# Varying an antibody Fv against a Bet v I family protein

The target is a Bet v I/major latex protein domain-containing protein from a flowering plant (Mesangiospermae), possibly just one domain of it.

Target sequence: MGKLEFELEVKCSADKFWGGMKDTTVLFPKIFSNRFKSIEVVEGDGVNVGTVRLVKYTEDTPVITFAKEKVDLLDDTNKILGYSVIDGELMTHYKSLKGRIEVVPKGEGSLVKWSLEFEKASDEVPDPILMQEYASKAFIGLDTYLLKE

Starting antibody Fv: VH: QVQLVESGGGVVRPGRSLRLSCAASGFTFSDHAMNWVRQAPGKGLEWVAYIFGKESPGYYRDSVKGRFTISRDDSKNTLYLQMNSLRTEDTAVYYCARQVFKFYKRVYAHAGLDVWGLGTTVTVSS VL: DIVMTQSPLSLSVTPGEPASISCRSSQSLLYFEDINYLDWYLQKPGHSPQLLIYLASKRFSGVPDRFSGSGSGTEYTLKISRVEAEDVGVYYCMQAIRRPYTFGQGTKLEIK

Residues are numbered sequentially along each chain shown, rather than by an antibody scheme. The site spans a strand and loop stretch of the target from Leu54 to Lys68, a partly helical segment from Asp87 to Tyr94, and another from Val125 to Tyr134. All structures and effects on binding described here are inferred by computation, and none has been observed experimentally.

Each step makes one or more changes to the parent, meaning the best design so far, and is compared with it. The starting design has no reliably predicted position on the target, so its contacts cannot be assigned.

## Heavy CDR2

Step 1 makes heavy G53S, giving a flexible glycine a small polar side chain. The variant ranks about level with the parent, which stays in place. Its placement is also uncertain, so the result suggests only that serine is tolerated.

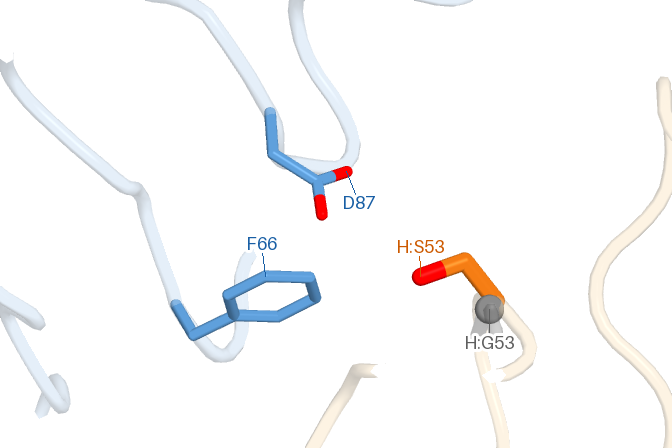
Heavy G53S, with the old residue in gray, the new one in orange, and target Phe66 and Asp87 in blue. Here and below, any dashes link polar atoms that lie close in one sampled model; only those that persist from model to model count as bonds in the text.

Step 2 moves next door with heavy F52K, exchanging an aromatic ring for a long, positively charged chain. Predicted affinity decreases, and the change is dropped. The ring may supply useful nonpolar surface, though there is no dependable structure to confirm this.

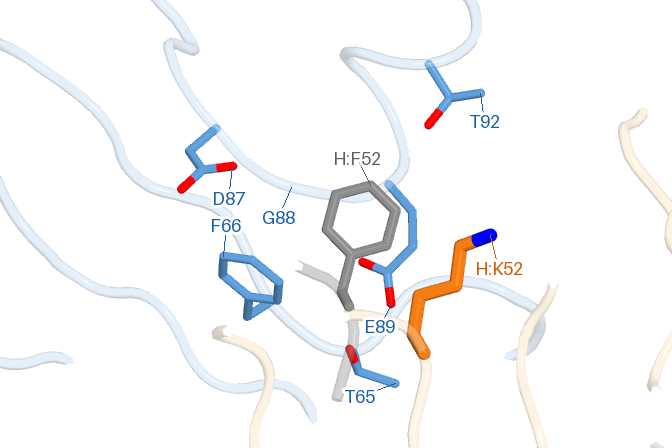
Heavy F52K, shown with target Thr65, Phe66, Asp87, Gly88, Glu89 and Thr92.

## Loops of both chains

In step 3, light R99W replaces an arginine in CDR3 with a rigid, uncharged tryptophan. By the model, this variant is less likely to bind, so arginine stays. Without a trustworthy pose, lost charge and added bulk are equally plausible causes.

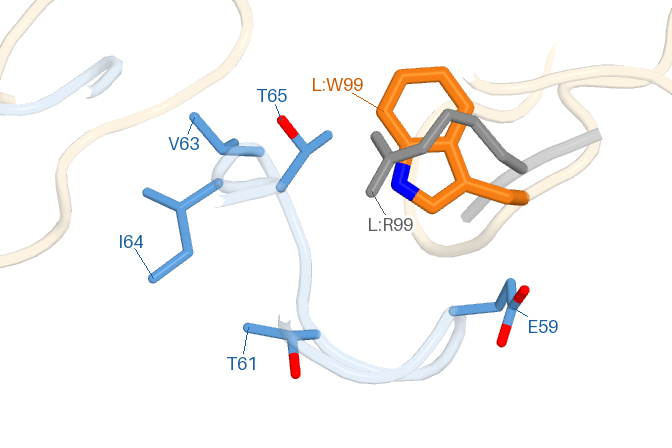
Light R99W beside target Glu59, Thr61, Val63, Ile64 and Thr65.

Step 4 combines heavy Y50W/light Y31W, enlarging tyrosines in heavy CDR2 and light CDR1 and removing their hydroxyl groups. The pair ranks lower and is set aside. No contacts can be assigned, and this comparison cannot tell which change is responsible.

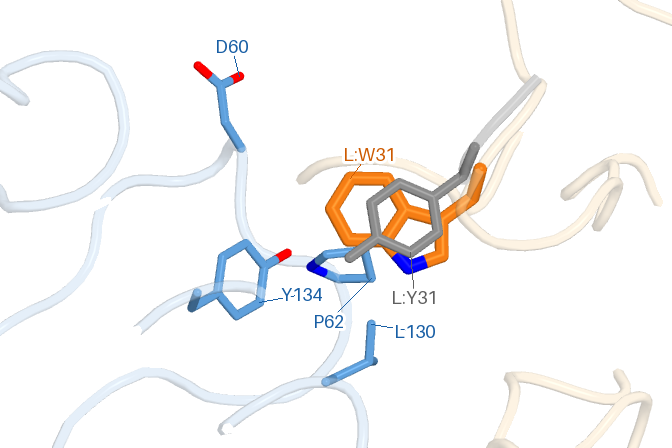
Light Y31W, with the old binder laid onto the new pose, near target Asp60, Pro62, Leu130 and Tyr134.

Step 5, heavy Y50Q/light Y37R, swaps tyrosines in the same loops for a flexible amide and a positive charge. Predicted affinity falls, and the parent keeps both tyrosines. Losing ring surface could be the cost, but the pose remains unsettled and either change might account for it.

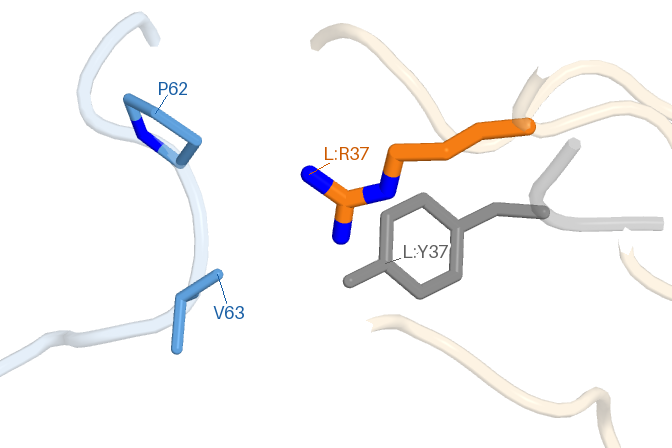
Light Y37R with target Pro62 and Val63.

Step 6 tries heavy F52S, putting a small, neutral side chain in place of the ring. The variant ranks below the parent and again cannot be placed reliably. Since lysine and serine both do worse here, the simplest inference is that the missing phenylalanine matters more than the character of its replacement.

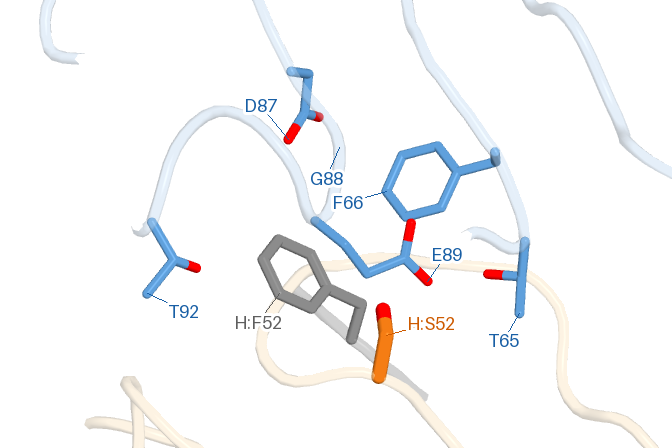
Heavy F52S, shown with target Thr65, Phe66, Asp87, Gly88, Glu89 and Thr92.

In step 7, heavy F103W enlarges an aromatic side chain in CDR3. Predicted affinity is essentially unchanged, and phenylalanine is retained. The position may accept either ring, although an antibody with no settled pose offers a weak test of fit.

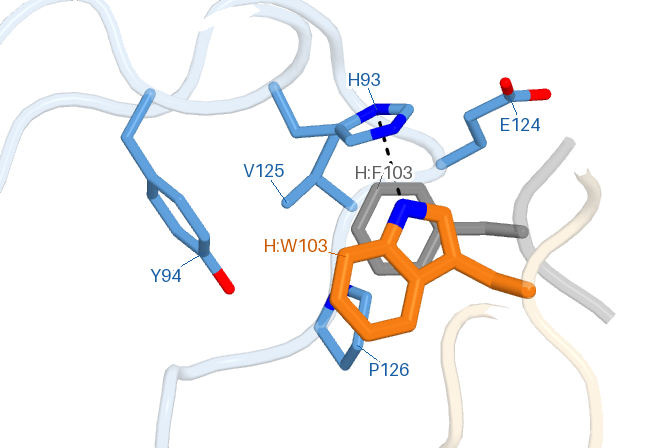
Heavy F103W among target His93, Tyr94, Glu124, Val125 and Pro126.

Step 8 makes light F32K, replacing a hydrophobic ring in CDR1 with lysine. The design ranks higher and becomes the parent, and the model now places it on the target with confidence. Light Lys32 lies near target Lys137, a pairing of like charges that would ordinarily be unfavorable, so the contacts do not explain the gain.

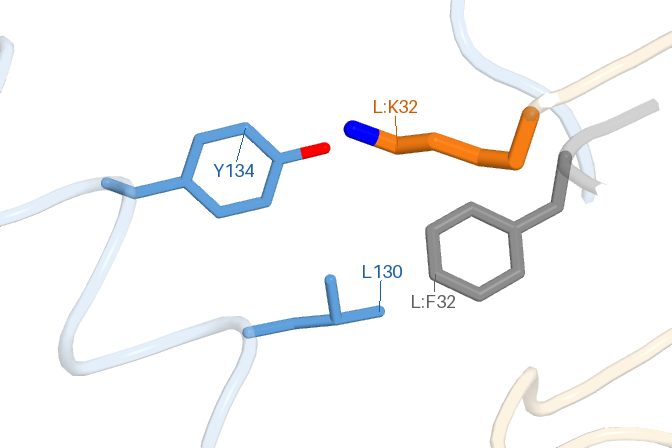
Light F32K with target Leu130 and Tyr134.

## Light CDR3 and heavy CDR2

Step 9 is light R99Y. In the parent, light Arg99 rests against target Glu59 and Thr65, and its backbone forms a hydrogen bond with the backbone of that glutamate. Predicted affinity decreases sharply, and the change is rejected. The variant no longer has a well-defined pose. Tyrosine could in principle make the same backbone bond, so the side chain is the likely issue. With tryptophan also disfavored, this acidic target loop seems to prefer a flexible, positive neighbor to an aromatic one.

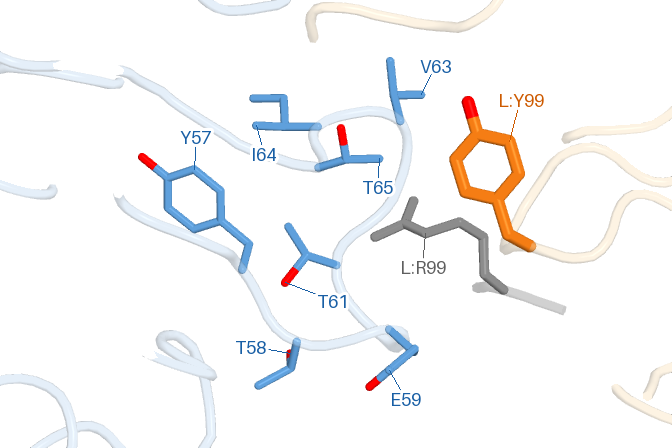
Light R99Y along the target stretch that includes Tyr57, Glu59, Thr61, Val63 and Thr65.

Step 10 applies heavy G53S to the current parent, in which the glycine makes no consistent contact with the target. The ranking hardly moves, and the change is not kept. The serine grazes target Phe66 and Asp87, while heavy Glu55 gains a backbone hydrogen bond to target Lys68. Extra contacts need not bring a net benefit, perhaps because polar groups must give up water to form them.

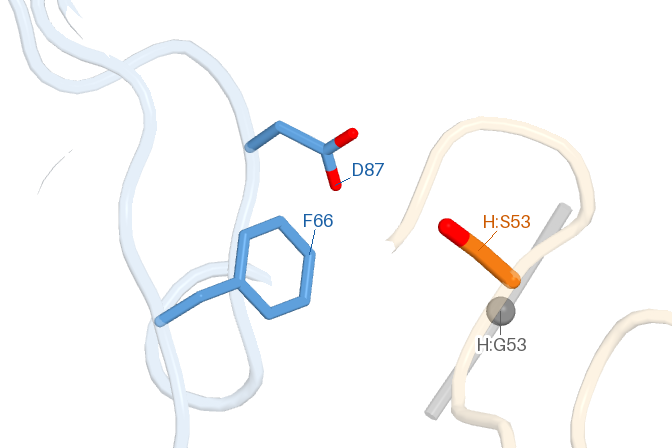
Heavy G53S beside target Phe66 and Asp87.

Step 11 makes light I97W, at an isoleucine that only brushes target Glu59, Asp60, Thr61 and Pro62. The model judges the variant less likely to bind, and it is discarded. Its position on the target becomes uncertain. A loose contact does not always mark a cavity, and there may be too little room here for tryptophan.

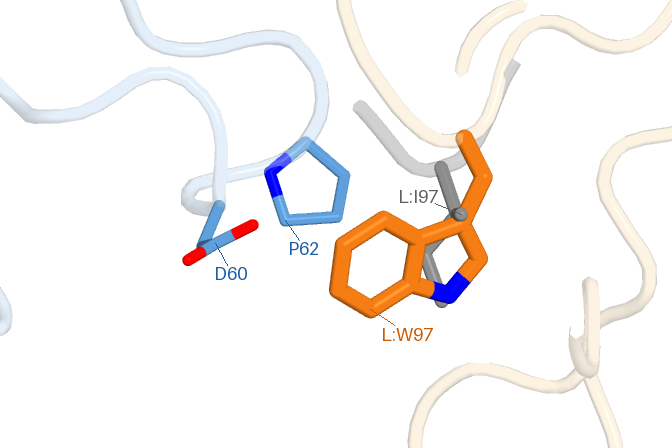
Light I97W with target Asp60 and Pro62.

In step 12, light I97L exchanges the same loosely engaged isoleucine for its isomer. Predicted affinity holds about steady, so the parent stands. Leucine makes only glancing contact with target Glu59 and Pro62. Taken with the tryptophan result, this suggests that size matters more here than branching.

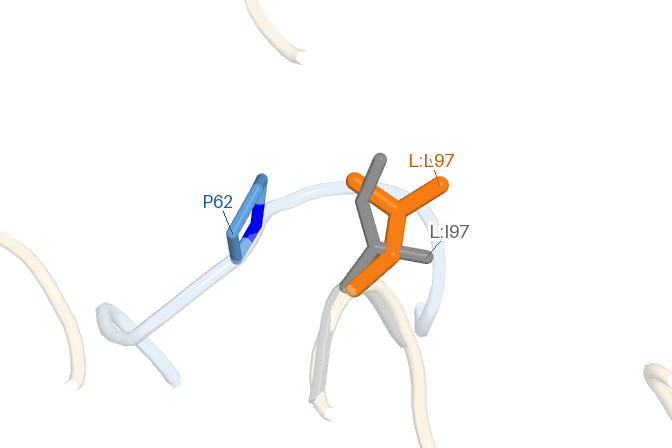
Light I97L next to target Pro62.

## Heavy CDR3 and CDR2 around target Glu89

Step 13 makes heavy Y108L in CDR3. The tyrosine lies against target Val63, Ile64, Glu89 and His93, and also forms a hydrogen bond with that histidine. Predicted affinity increases greatly, and the variant becomes the parent, carrying light F32K with it.

Leucine gives up the hydrogen bond and the contact with target Ile64, but keeps the other neighbors and reaches target Leu90. Elsewhere, heavy Phe52 settles against target Thr92, and heavy Arg106 forms a salt bridge with target Glu133. A likely reading is that the smaller, nonpolar side chain fits this partly hydrophobic patch better and lets the surrounding loops seat more closely.

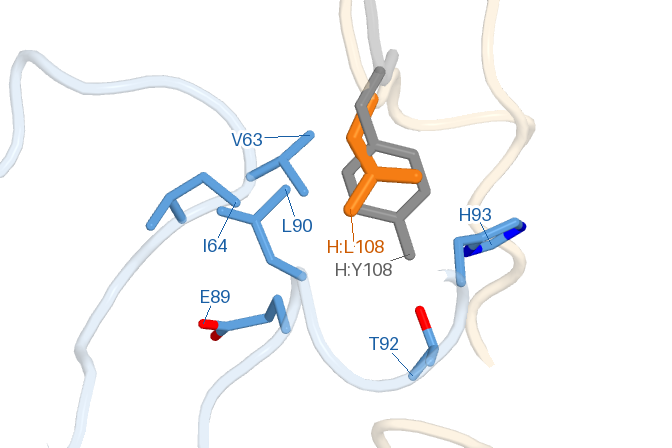
Heavy Y108L among target Val63, Ile64, Glu89, Leu90, Thr92 and His93.

Step 14 tests heavy Y50W alone. The parent's tyrosine contacts target Thr65 and forms a hydrogen bond with target Glu89. This variant ranks far lower and is dropped. Tryptophan still meets target Thr65, but the hydrogen bond is gone. Heavy Phe101 also loses contact with target Glu89, and heavy Glu55 loses its backbone bond to target Lys68.

Light Arg98 comes to rest on target Glu59, and heavy Lys65 is no longer near the like charge of target Lys37, but these shifts evidently do not compensate. The tyrosine hydroxyl is probably well placed for target Glu89, whereas the larger ring misses it and disturbs nearby packing.

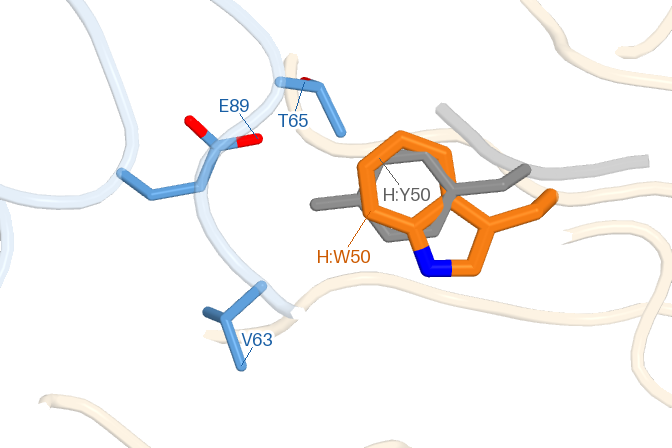
Heavy Y50W with target Val63, Thr65 and Glu89.

Step 15 pairs heavy G53S/E55D. The glycine has no lasting target contact, and the glutamate bonds through its backbone to target Lys68. By the model, the double variant is more likely to bind, and both changes pass into the parent. Heavy Ser53 now forms a hydrogen bond with target Asp87, heavy Asp55 preserves the backbone bond, and heavy Lys65 no longer sits near target Lys37.

The new bond may help, but the serine cannot take the credit by itself. It made little difference in earlier parents, and neither change is tested alone in this one. The shorter acid might contribute directly or help position the loop.

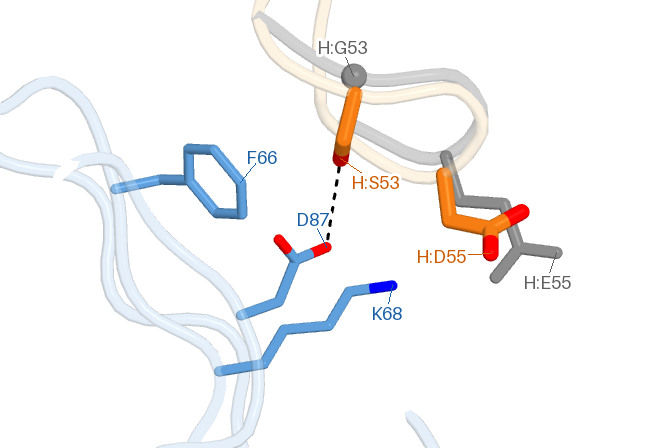
Heavy G53S/E55D with target Phe66, Lys68 and Asp87.

Step 16 makes heavy L108Y, restoring tyrosine where leucine nestles against target Val63, Glu89, Leu90 and His93. Predicted affinity drops steeply, so leucine stays. The tyrosine forms hydrogen bonds with target Thr92 and His93 but does not reach target Leu90, and heavy Phe52 loses its contact with target Thr92. This mirrors step 13 and supports the inference that close nonpolar fit is worth more here than added hydrogen bonds.

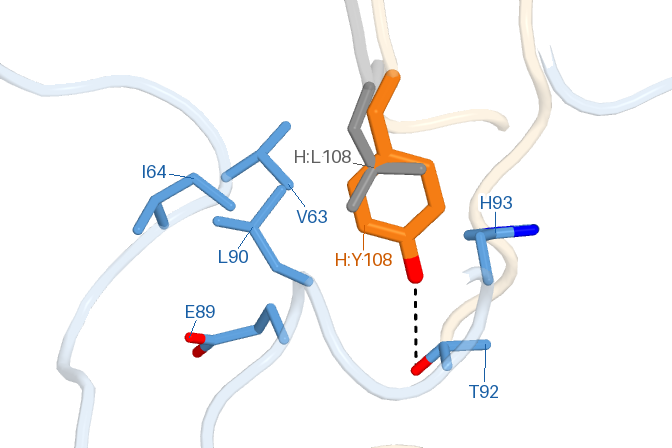
Heavy L108Y among target Val63, Ile64, Glu89, Leu90, Thr92 and His93.

## The whole interface

The best design is the one from step 15, which carries heavy G53S/E55D/Y108L and light F32K. It ranks far above the start, and its interface is predicted with confidence.

Final antibody Fv: VH: QVQLVESGGGVVRPGRSLRLSCAASGFTFSDHAMNWVRQAPGKGLEWVAYIFSKDSPGYYRDSVKGRFTISRDDSKNTLYLQMNSLRTEDTAVYYCARQVFKFYKRVLAHAGLDVWGLGTTVTVSS VL: DIVMTQSPLSLSVTPGEPASISCRSSQSLLYKEDINYLDWYLQKPGHSPQLLIYLASKRFSGVPDRFSGSGSGTEYTLKISRVEAEDVGVYYCMQAIRRPYTFGQGTKLEIK

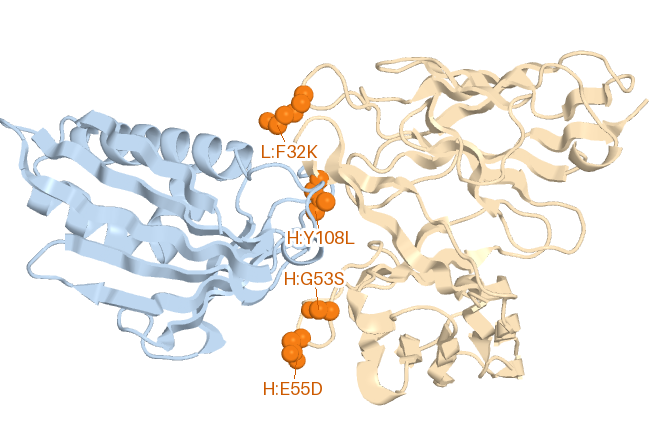
The final complex, with the target in pale blue, the binder in pale orange, and side chains that differ from the start as orange spheres.

The predictions favor a compact hydrophobic side chain at heavy position 108, where leucine meets target Val63, Glu89, Leu90 and His93. Nearby, they favor heavy Tyr50, hydrogen bonded to target Glu89, and the ring of heavy Phe52, lying across target Phe66, Gly88, Glu89 and Thr92. The short polar pair of heavy Ser53 and Asp55 suits target Asp87 and Lys68. On the light chain, the preference is for lysine over phenylalanine at position 32, which ends up against target Leu130, a medium aliphatic residue at 97, and arginine at 99 beside target Glu59 and Thr65.

Other modelled contacts are less well tested. Heavy Ser56, Pro57 and Tyr59 cover the region around target Thr65 and Phe66. Heavy Phe101 meets target Val63 and Glu89, heavy Phe103 lies on target His93, Tyr94, Val125 and Pro126, and heavy Arg106 rests on target Ile129. Light Tyr31 and Tyr37 both touch target Pro62, and light Arg98 forms a salt bridge with target Asp60.

The predictions argue against tyrosine at heavy 108, tryptophan at heavy 50 or light 97, aromatic residues at light 99, and polar replacements for heavy Phe52. Overall, they favor side chains that fit the available space and preserve their neighbors' packing over ones that simply add bulk or hydrogen bonds.